The target is a SpoIIAA-like protein from Reichenbachiellaceae, possibly a single domain of it: MAGYSLINHKGKEILYVDYTGMGKDEILKVMDDATAYALELNRPMLRLSNMTDVFAVKEVVEKAKESGKTTNHLTIKRAAVGITGAKKVLFNAFNRFSGNNTRAFDSVDDAKDWLVI

The starting design is an 85-residue minibinder: QERFTEEEADQIVELLIALLDDEREAEAFRRAYRVLKRAKRLRRSGRRAQREAEDILREAFGDSEEETEFALDLLVNIVDRLEDQ

Computed backbone of the complex, before any changes:
């Protein structure tokens, strides 16, 4: 499984990346692959990341910042799920200091609904 | 509200610093965090500690009051979640 896919929700395309339960090395590879795919598509996109059971480590945070910088011009809106506990503090800071406006939701369905508004 | 051990809070702050491109900003973040953490551990006035932390952050973030306030709120939030023991 590639860890990412294009899904359709209410007539709008969402680039969905599912990191659920992945360790550091797998996350870094999927993030790189999804970033390359977004750049290849080269069109405005809605984005959703599933971070369930993922723990932040420095390398992942740094790559996410770099990926955001390289693809921000293509990103209409970005949502995430699985942001709980300490990850919420990191997540809010990441949004502010990286210039990414990713919004957290309790479920994939809530995130999809917000993305298409 | 989730509580952090000191080790967990320290790690969160270091991850936040990784988001900053400027070493002056990173050092200010560390210094402000230490001021707030020390005040909580010593049960000193939170208001005085917050003013000191704010001054440190403002110096690094220049004229941006908005960034200073956000950074301060972030650190206060982390410190407020520290376990008492």
């Amino acid at each position: 499984m590639a860890g990412y896919s294009l899904i359709n929700h209410k007539g709008k395309e969402i680039l969905y990346v599912d990191y659920t339960g992945m360790g550091k090395d797998e996350i870094l590879k999927v993030m790189d692959d999804a970033t390359a795919y977004a750049l290849e598509l080269n069109r405005p996109m809605l984005r959703l990341s599933n971070m369930t059971d993922v723990f932040a480590v420095k390398e992942v945070v740094e790559k996410a910042k770099e990926s955001g910088k390289t693809t921000n011009h293509l990103t209409i809106k970005r949502a995430a799920v699985g942001i709980t506990g300490a990850k919420k503090v990191l997540f809010n800071a990441f949004n502010r200091f990286s210039g990414n406006n990713t919004r957290a939701f309790d479920s994939v369905d809530d995130a999809k609904d917000w993305l298409v508004i | 509200q989730e509580r952090f051990t000191e080790e967990e809070a320290d790690q969160i702050v270091e991850l936040l610093i990784a988001l900053l491109d400027d070493e002056r900003e990173a050092e200010a973040f560390r210094r402000a965090y230490r001021v707030l953490k020390r005040a909580k551990r010593l049960r000193r006035s939170g208001r005085r500690a917050q003013r000191e932390a704010e001054d440190i952050l403002r110096e690094a973030f220049g004229d941006s009051e908005e960034e200073t306030e956000f950074a301060l709120d972030l650190l206060v939030n982390i410190v407020d979640r520290l376990e008492d023991q």

Every structure here is a computed model, and every verdict on binding is a prediction drawn from the modeled interface, with nothing measured.

The site is largely helical. The target offers hydrophobic surface at V57, V61, A86, V89, L90, A93, F94 and F97, along with the charged residues K58, E62, K65, K69 and R96. The binder meets it with L15, L16, A18 and L19 on helix 1, L20 and D21 in the following loop, and E66, F70, L74 and I78 on helix 4. Its F29 and F61 reach target F97, while its E2 and F4 lie by target G85 and A86. All mutations are in the binder, and each design is built on and compared with the running best, initially the starting sequence.

The predicted effect of L20->N with A71->V on binding is detrimental. L20 rests against target F97, which A71 on helix 4 only grazes, and the mutant has no reliable placement on the target. A polar asparagine may be a poor partner for the aromatic ring, or valine may crowd helix 4, but the pair does not separate these possibilities.

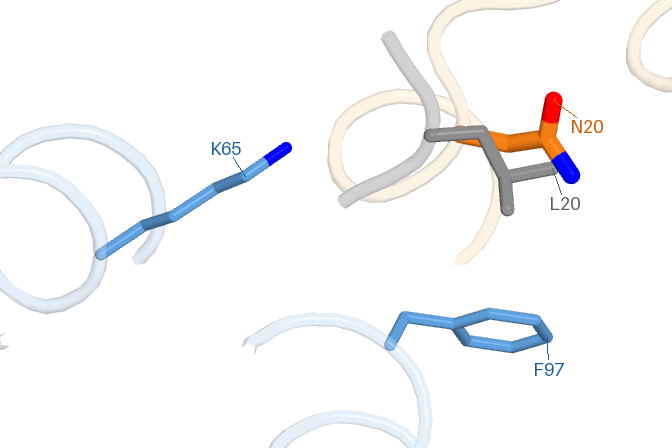
L20->N beside target K65 and F97, with the old side chain in gray, the new one in orange and target residues in blue. These views use one predicted model apiece and draw its polar contacts as dashes; the text counts only contacts that most of the models share.

Here L19->F with R81->V is examined, and predicted binding is diminished. L19 sits among target V61, A93 and F94, with a backbone hydrogen bond to target K65, whereas R81 on helix 4 hardly reaches target V89. The mutant cannot be placed with confidence. One plausible reading is that phenylalanine is too bulky for the space that leucine fills.

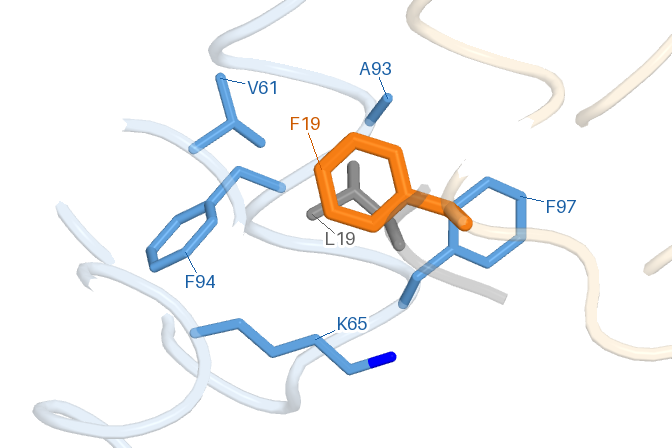
L19->F with target V61, K65, A93, F94 and F97.

Predicted affinity following L19->I and A26->K turns out higher, and this design becomes the running best. I19 keeps the contacts with target A93, F94 and K65, though not V61. Nearby, L16 picks up target V89 and the backbone of A18 gains a hydrogen bond to target K65. Position 26, on helix 2, makes no lasting contact before or after. Isoleucine's different branching may seat helix 1 better, although an indirect contribution from the lysine cannot be excluded.

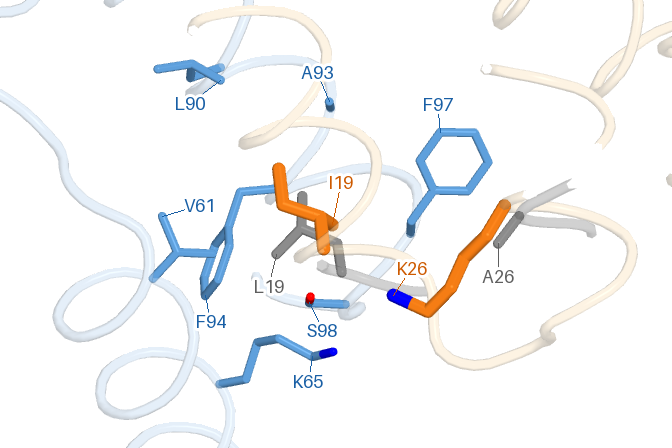
L19->I and A26->K, with target residues including V61, K65, A93 and F94.

For I19->W with L20->R, the computed call is far worse. The mutations replace neighbors that cover target A93, F94 and F97, and no dependable complex emerges. Tryptophan probably overfills its space, while arginine brings a charge to a surface that leucine had shielded from water.

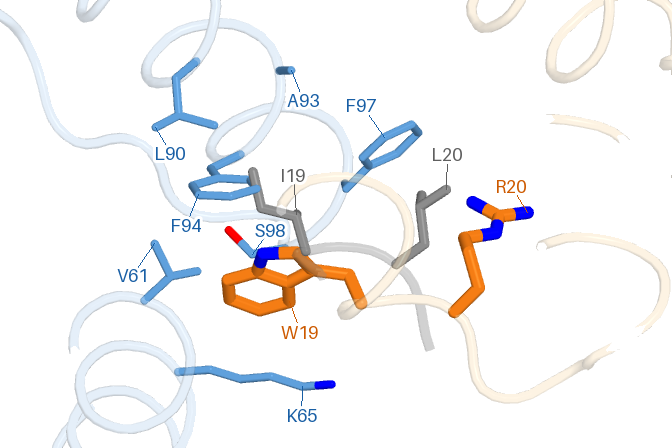
I19->W and L20->R near target K65, A93, F94 and F97.

In predicted binding, the L16->I, I19->Q variant is severely impaired. In the running best, L16 lies against target V89 and L90, and I19 against target A93 and F94. How the variant would sit is uncertain. Burying glutamine's amide without hydrogen-bond partners is generally costly, and the altered shape at 16 could add to the problem.

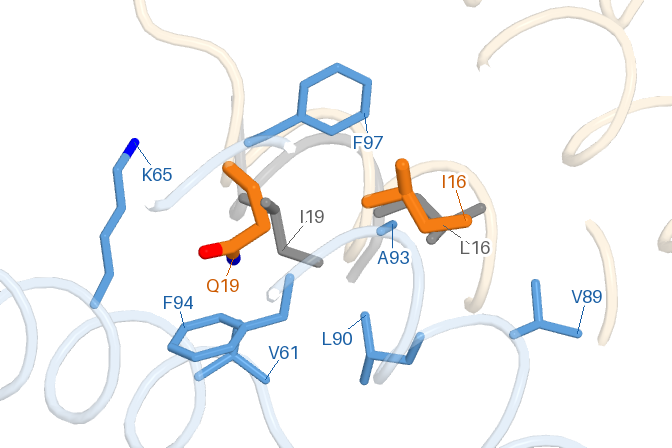
I19->Q and L16->I facing target V89, L90, A93 and F94.

L15->E with E66->D appears, in the model, to impair binding greatly. L15 spans target A56, V57, K58 and L90, and the binder's E66 forms a salt bridge with target R96. With no trustworthy structure for the mutant, chemistry is the only guide: glutamate puts a charge on a mostly nonpolar patch, and aspartate shortens the reach toward the arginine.

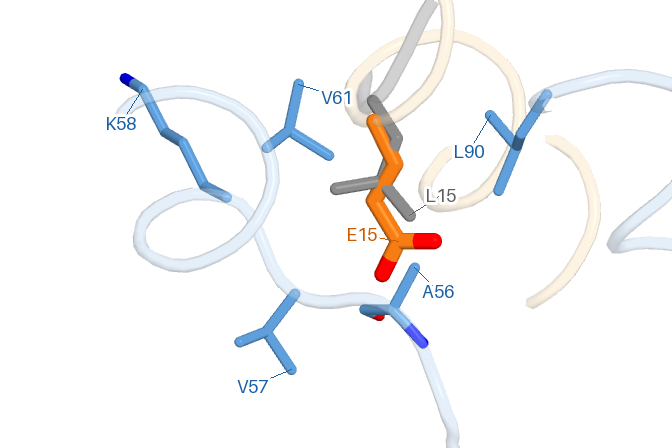
L15->E, with the variant laid onto the earlier design's pose, beside target A56, V57, K58, V61 and L90.

The effect of I19->L with V35->L on predicted binding is strongly detrimental. I19 contacts target K65, A93 and F94, V35 on helix 2 has no regular partner on the target, and the new design finds no convincing arrangement. Leucine at 19 was compatible with a complex in the starting design, so the reversion alone seems an incomplete explanation. A larger residue at 35 might disturb the binder's own packing, but the contacts cannot tell us.

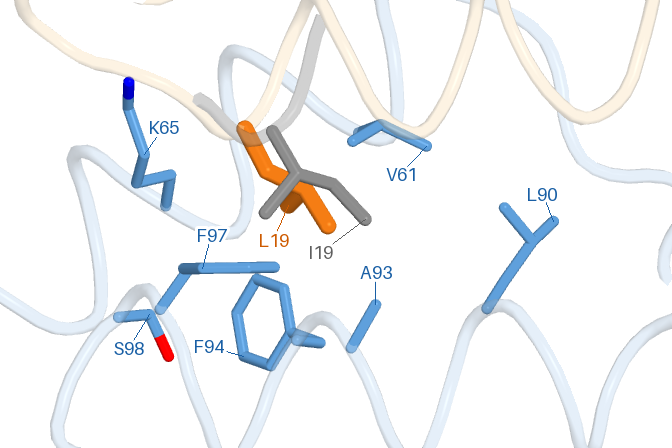
I19->L among target V61, K65, L90, A93, F94, F97 and S98.

Next, L16->A with D21->N is examined, and modeled binding is diminished. Where leucine covered target V89 and L90, alanine only brushes L90. The salt bridge from D21 to target K65 becomes a hydrogen bond from a neutral asparagine. L74 gains contact with target V89, which apparently does not make up for the smaller hydrophobic side chain and the missing charge pair.

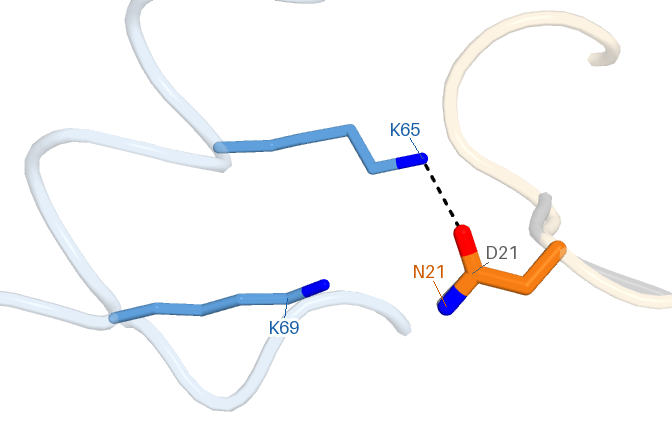
D21->N with target K65 and K69.

Computed affinity following L15->F and L20->I turns out much lower. The original leucines lie against target A56, V57, K58 and L90, and against target F97, respectively. Both replacements are hydrophobic, yet the model cannot settle on a complex. This suggests that shape matters as well as greasiness, whether the trouble is the ring at 15 or the branching at 20.

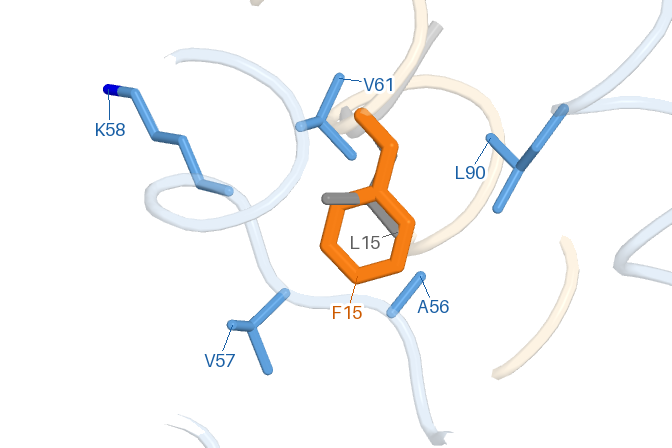
L15->F with target A56, V57, K58, V61 and L90.

For L15->V with I78->V, the predicted call is better, and both mutations are carried forward. V15 retains target V57 and L90 and exchanges target A56 and K58 for V61. On helix 4, V78 now scarcely reaches target V89, while I19 gains target F97. Trimming side chains may let helix 1 settle more closely onto the hydrophobic surface, though neither mutation is tested alone.

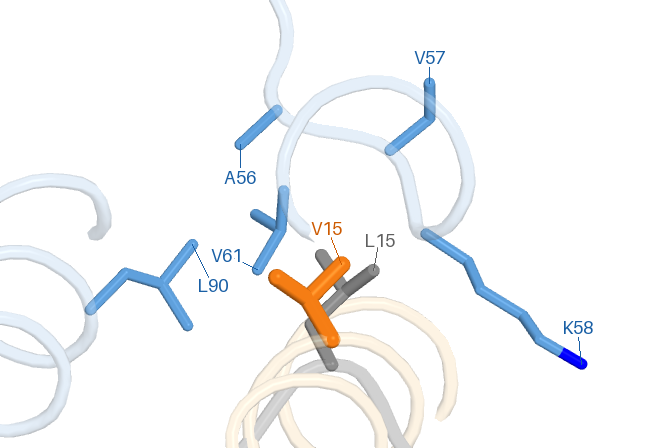
L15->V with target A56, V57, K58, V61 and L90.

In modeled binding, the E25->Q, E83->A variant is improved, and it becomes the running best. Neither position 25 on helix 2 nor position 83 in the terminal loop holds a contact with the target, before or after, so the contacts do not explain the gain. Removing two negative charges could alter the binder's overall electrostatics or local structure.

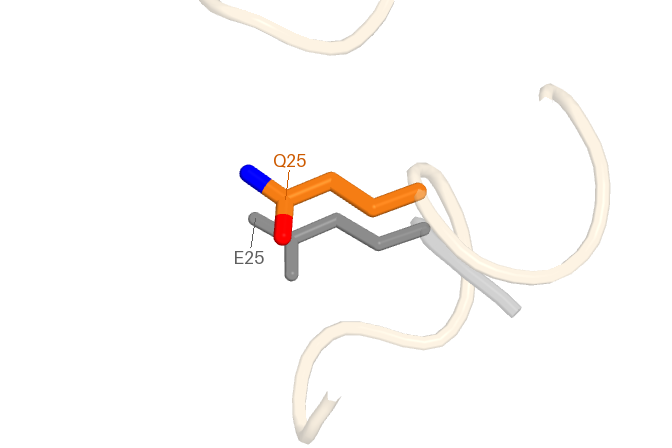
E25->Q, with no target residue close enough to be drawn.

F4->L with D73->G appears to improve predicted binding, and both are kept. L4 rests on target A86, as the phenylalanine did. Position 73 on helix 4 stays out of steady contact, and the binder's I12 loses its contact with target A86. Again the contacts offer no clear reason. Another acidic residue has gone, but its effect cannot be separated from that of the leucine.

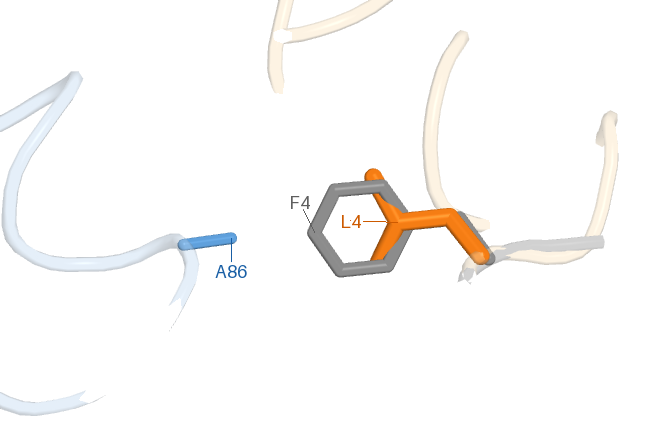
F4->L beside target A86.

The computed effect of L16->E with I19->V on binding is strongly detrimental. L16 covers target V89 and L90, and I19 by now reaches target V61, A93, F94 and F97. The mutant has no well-defined bound position. A carboxylate at 16 would probably have to shed water against nonpolar side chains, and valine may leave the space at 19 underfilled.

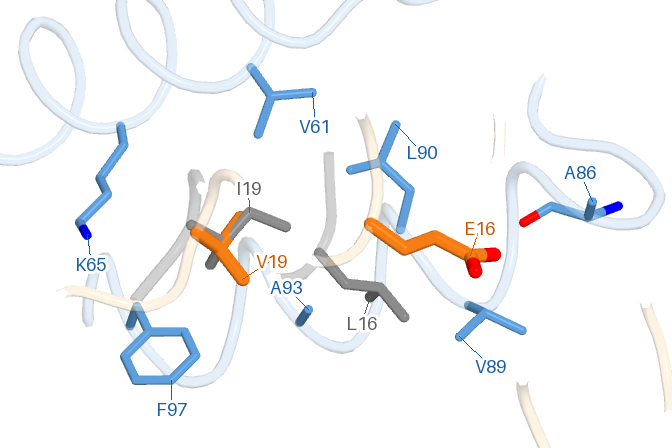
I19->V and L16->E, with target residues including V61, V89, L90, A93 and F97.

Here Q11->L with E66->D is examined. Predicted binding is essentially unaffected, and the running best stays as it is. On helix 1, Q11 hydrogen-bonds to the backbone of target A56, whereas leucine makes no lasting contact. The binder's D66 gives up the salt bridge and only skims target R96. Both polar interactions therefore look dispensable here, which points to L15->E as the likelier cause of the earlier loss involving E66->D.

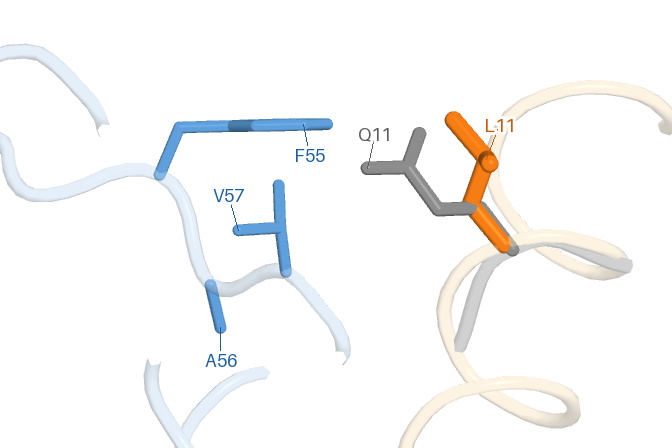
Q11->L near target F55, A56 and V57.

Expected affinity following L74->V and R81->N turns out much lower. L74 lies across target V89 and A93, but valine just grazes V89. R81, which now leans on target A86, gives way to an asparagine with no regular contact. Elsewhere, E2 loses its hold on target G85 and A86, and I19 loses target F97, although D21 gains a salt bridge to target K69. Shortening these helix 4 side chains seems to shift the binder across the whole site.

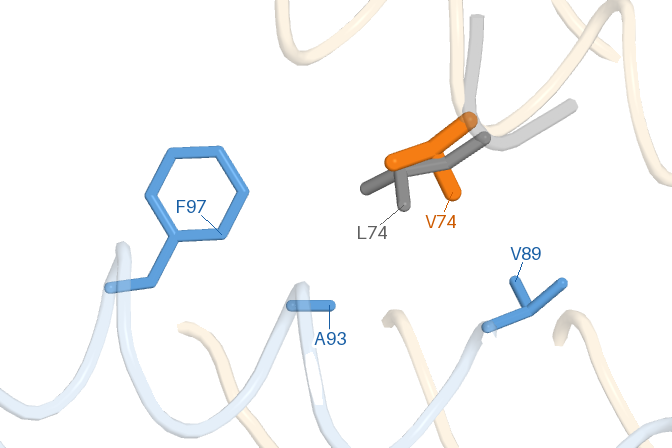
L74->V with target V89, A93 and F97.

For E67->D with N77->F, the modeled call is worse. Locally these helix 4 mutations look harmless: D67 forms a salt bridge with target R96, which E67 hardly reached, and F77 contacts target V89 as the asparagine did. However, E2 again lets go of target G85 and A86, and I19 of target F97. Those more distant losses may outweigh the new charge pair, a reason to inspect the whole interface after any mutation.

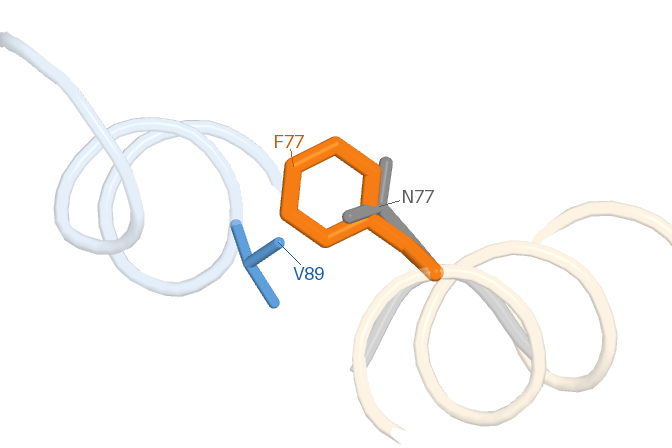
N77->F beside target V89.

In predicted binding, the A18->Y, F70->M variant is badly impaired. A18 tucks against target K58 and bonds through its backbone to target K65, while F70 spreads over target N92, A93, R96 and F97. No credible complex is found for the variant. Tyrosine may not fit where a methyl group did, and flexible methionine may be a poor substitute for a broad, flat ring.

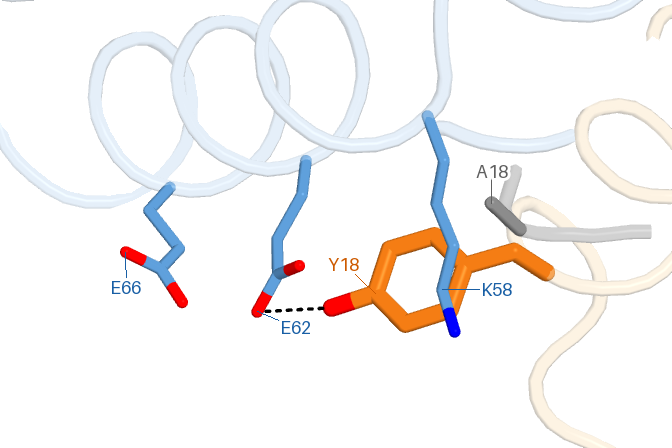
A18->Y with the target's K58, E62 and E66.

F4 has already become leucine, and the further mutation L4->V, paired with R81->K, appears to impair computed binding. L4 and R81 both rest on target A86. Valine no longer holds that contact, and lysine makes it only faintly. Since lysine preserves the positive charge, the loss more likely reflects reach and packing at this edge of the site.

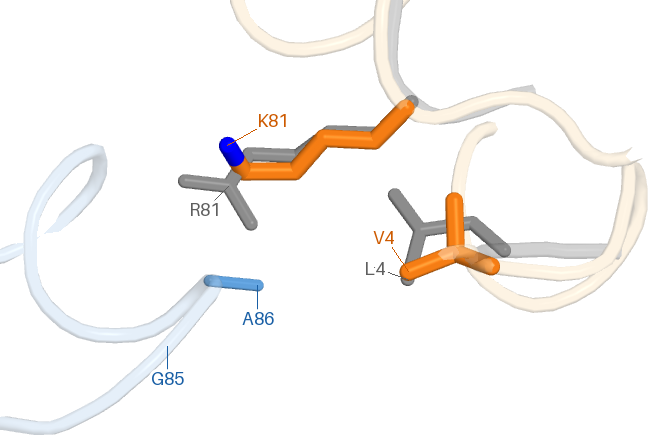
R81->K and L4->V near target G85 and A86.

The predicted effect of F61->K with F70->R on binding is strongly detrimental. F61 on helix 3 and F70 both contact target F97, and the mutant cannot be positioned reliably. Two positive charges probably make poor cover for that ring, and the arginine may also be repelled by target R96.

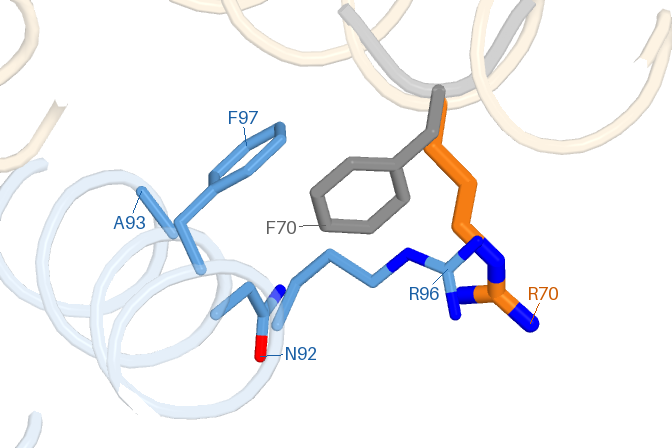
F70->R with target N92, A93, R96 and F97.

The overall best is the design that added F4->L and D73->G to the retained L19->I, A26->K, L15->V, I78->V, E25->Q and E83->A. Its interface is modeled with confidence, and it is predicted to bind far better than the starting design.

Its sequence is: QERLTEEEADQIVEVLIAILDDERQKEAFRRAYRVLKRAKRLRRSGRRAQREAEDILREAFGDSEEETEFALGLLVNVVDRLADQ

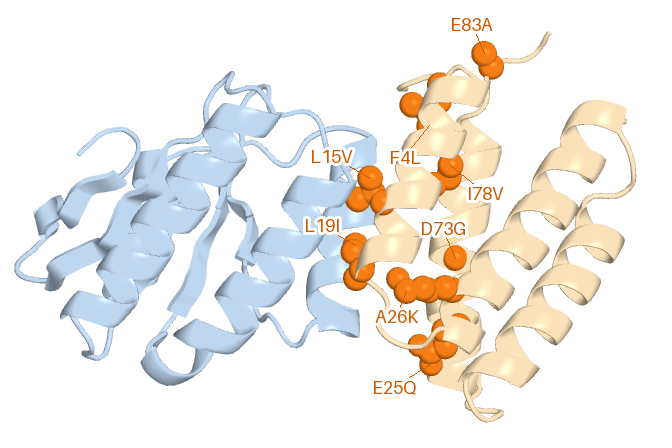
The whole final complex, with the target in pale blue, the binder in pale orange and side chains that differ from the start as orange spheres.

Against this target, the predictions favor closely fitted hydrophobic side chains, with the caution that every mutation was made as one of a pair. Along helix 1 and the following loop, they favor valine at 15 against target V57, V61 and L90, leucine at 16 against target V89 and L90, a small alanine at 18, isoleucine at 19 among target V61, A93, F94 and F97, and leucine at 20 against target F97. Phenylalanines at 61 and 70 complete the cover of that ring, and leucine at 74 spans target V89 and A93.

At the rim, the predictions favor enough length at 4 and 81 to reach target A86, an E2 that stays against target G85 and A86, and an aspartate at 21 to pair with target K65. The polar contacts of the binder's Q11 and E66 seem more negotiable, and designs with fewer acidic residues away from the interface fare better for reasons that remain unclear. The changes to avoid, according to the models, are charged or polar residues in the hydrophobic center, aromatic bulk at 15, 18 or 19, and shorter side chains at 16 or 74.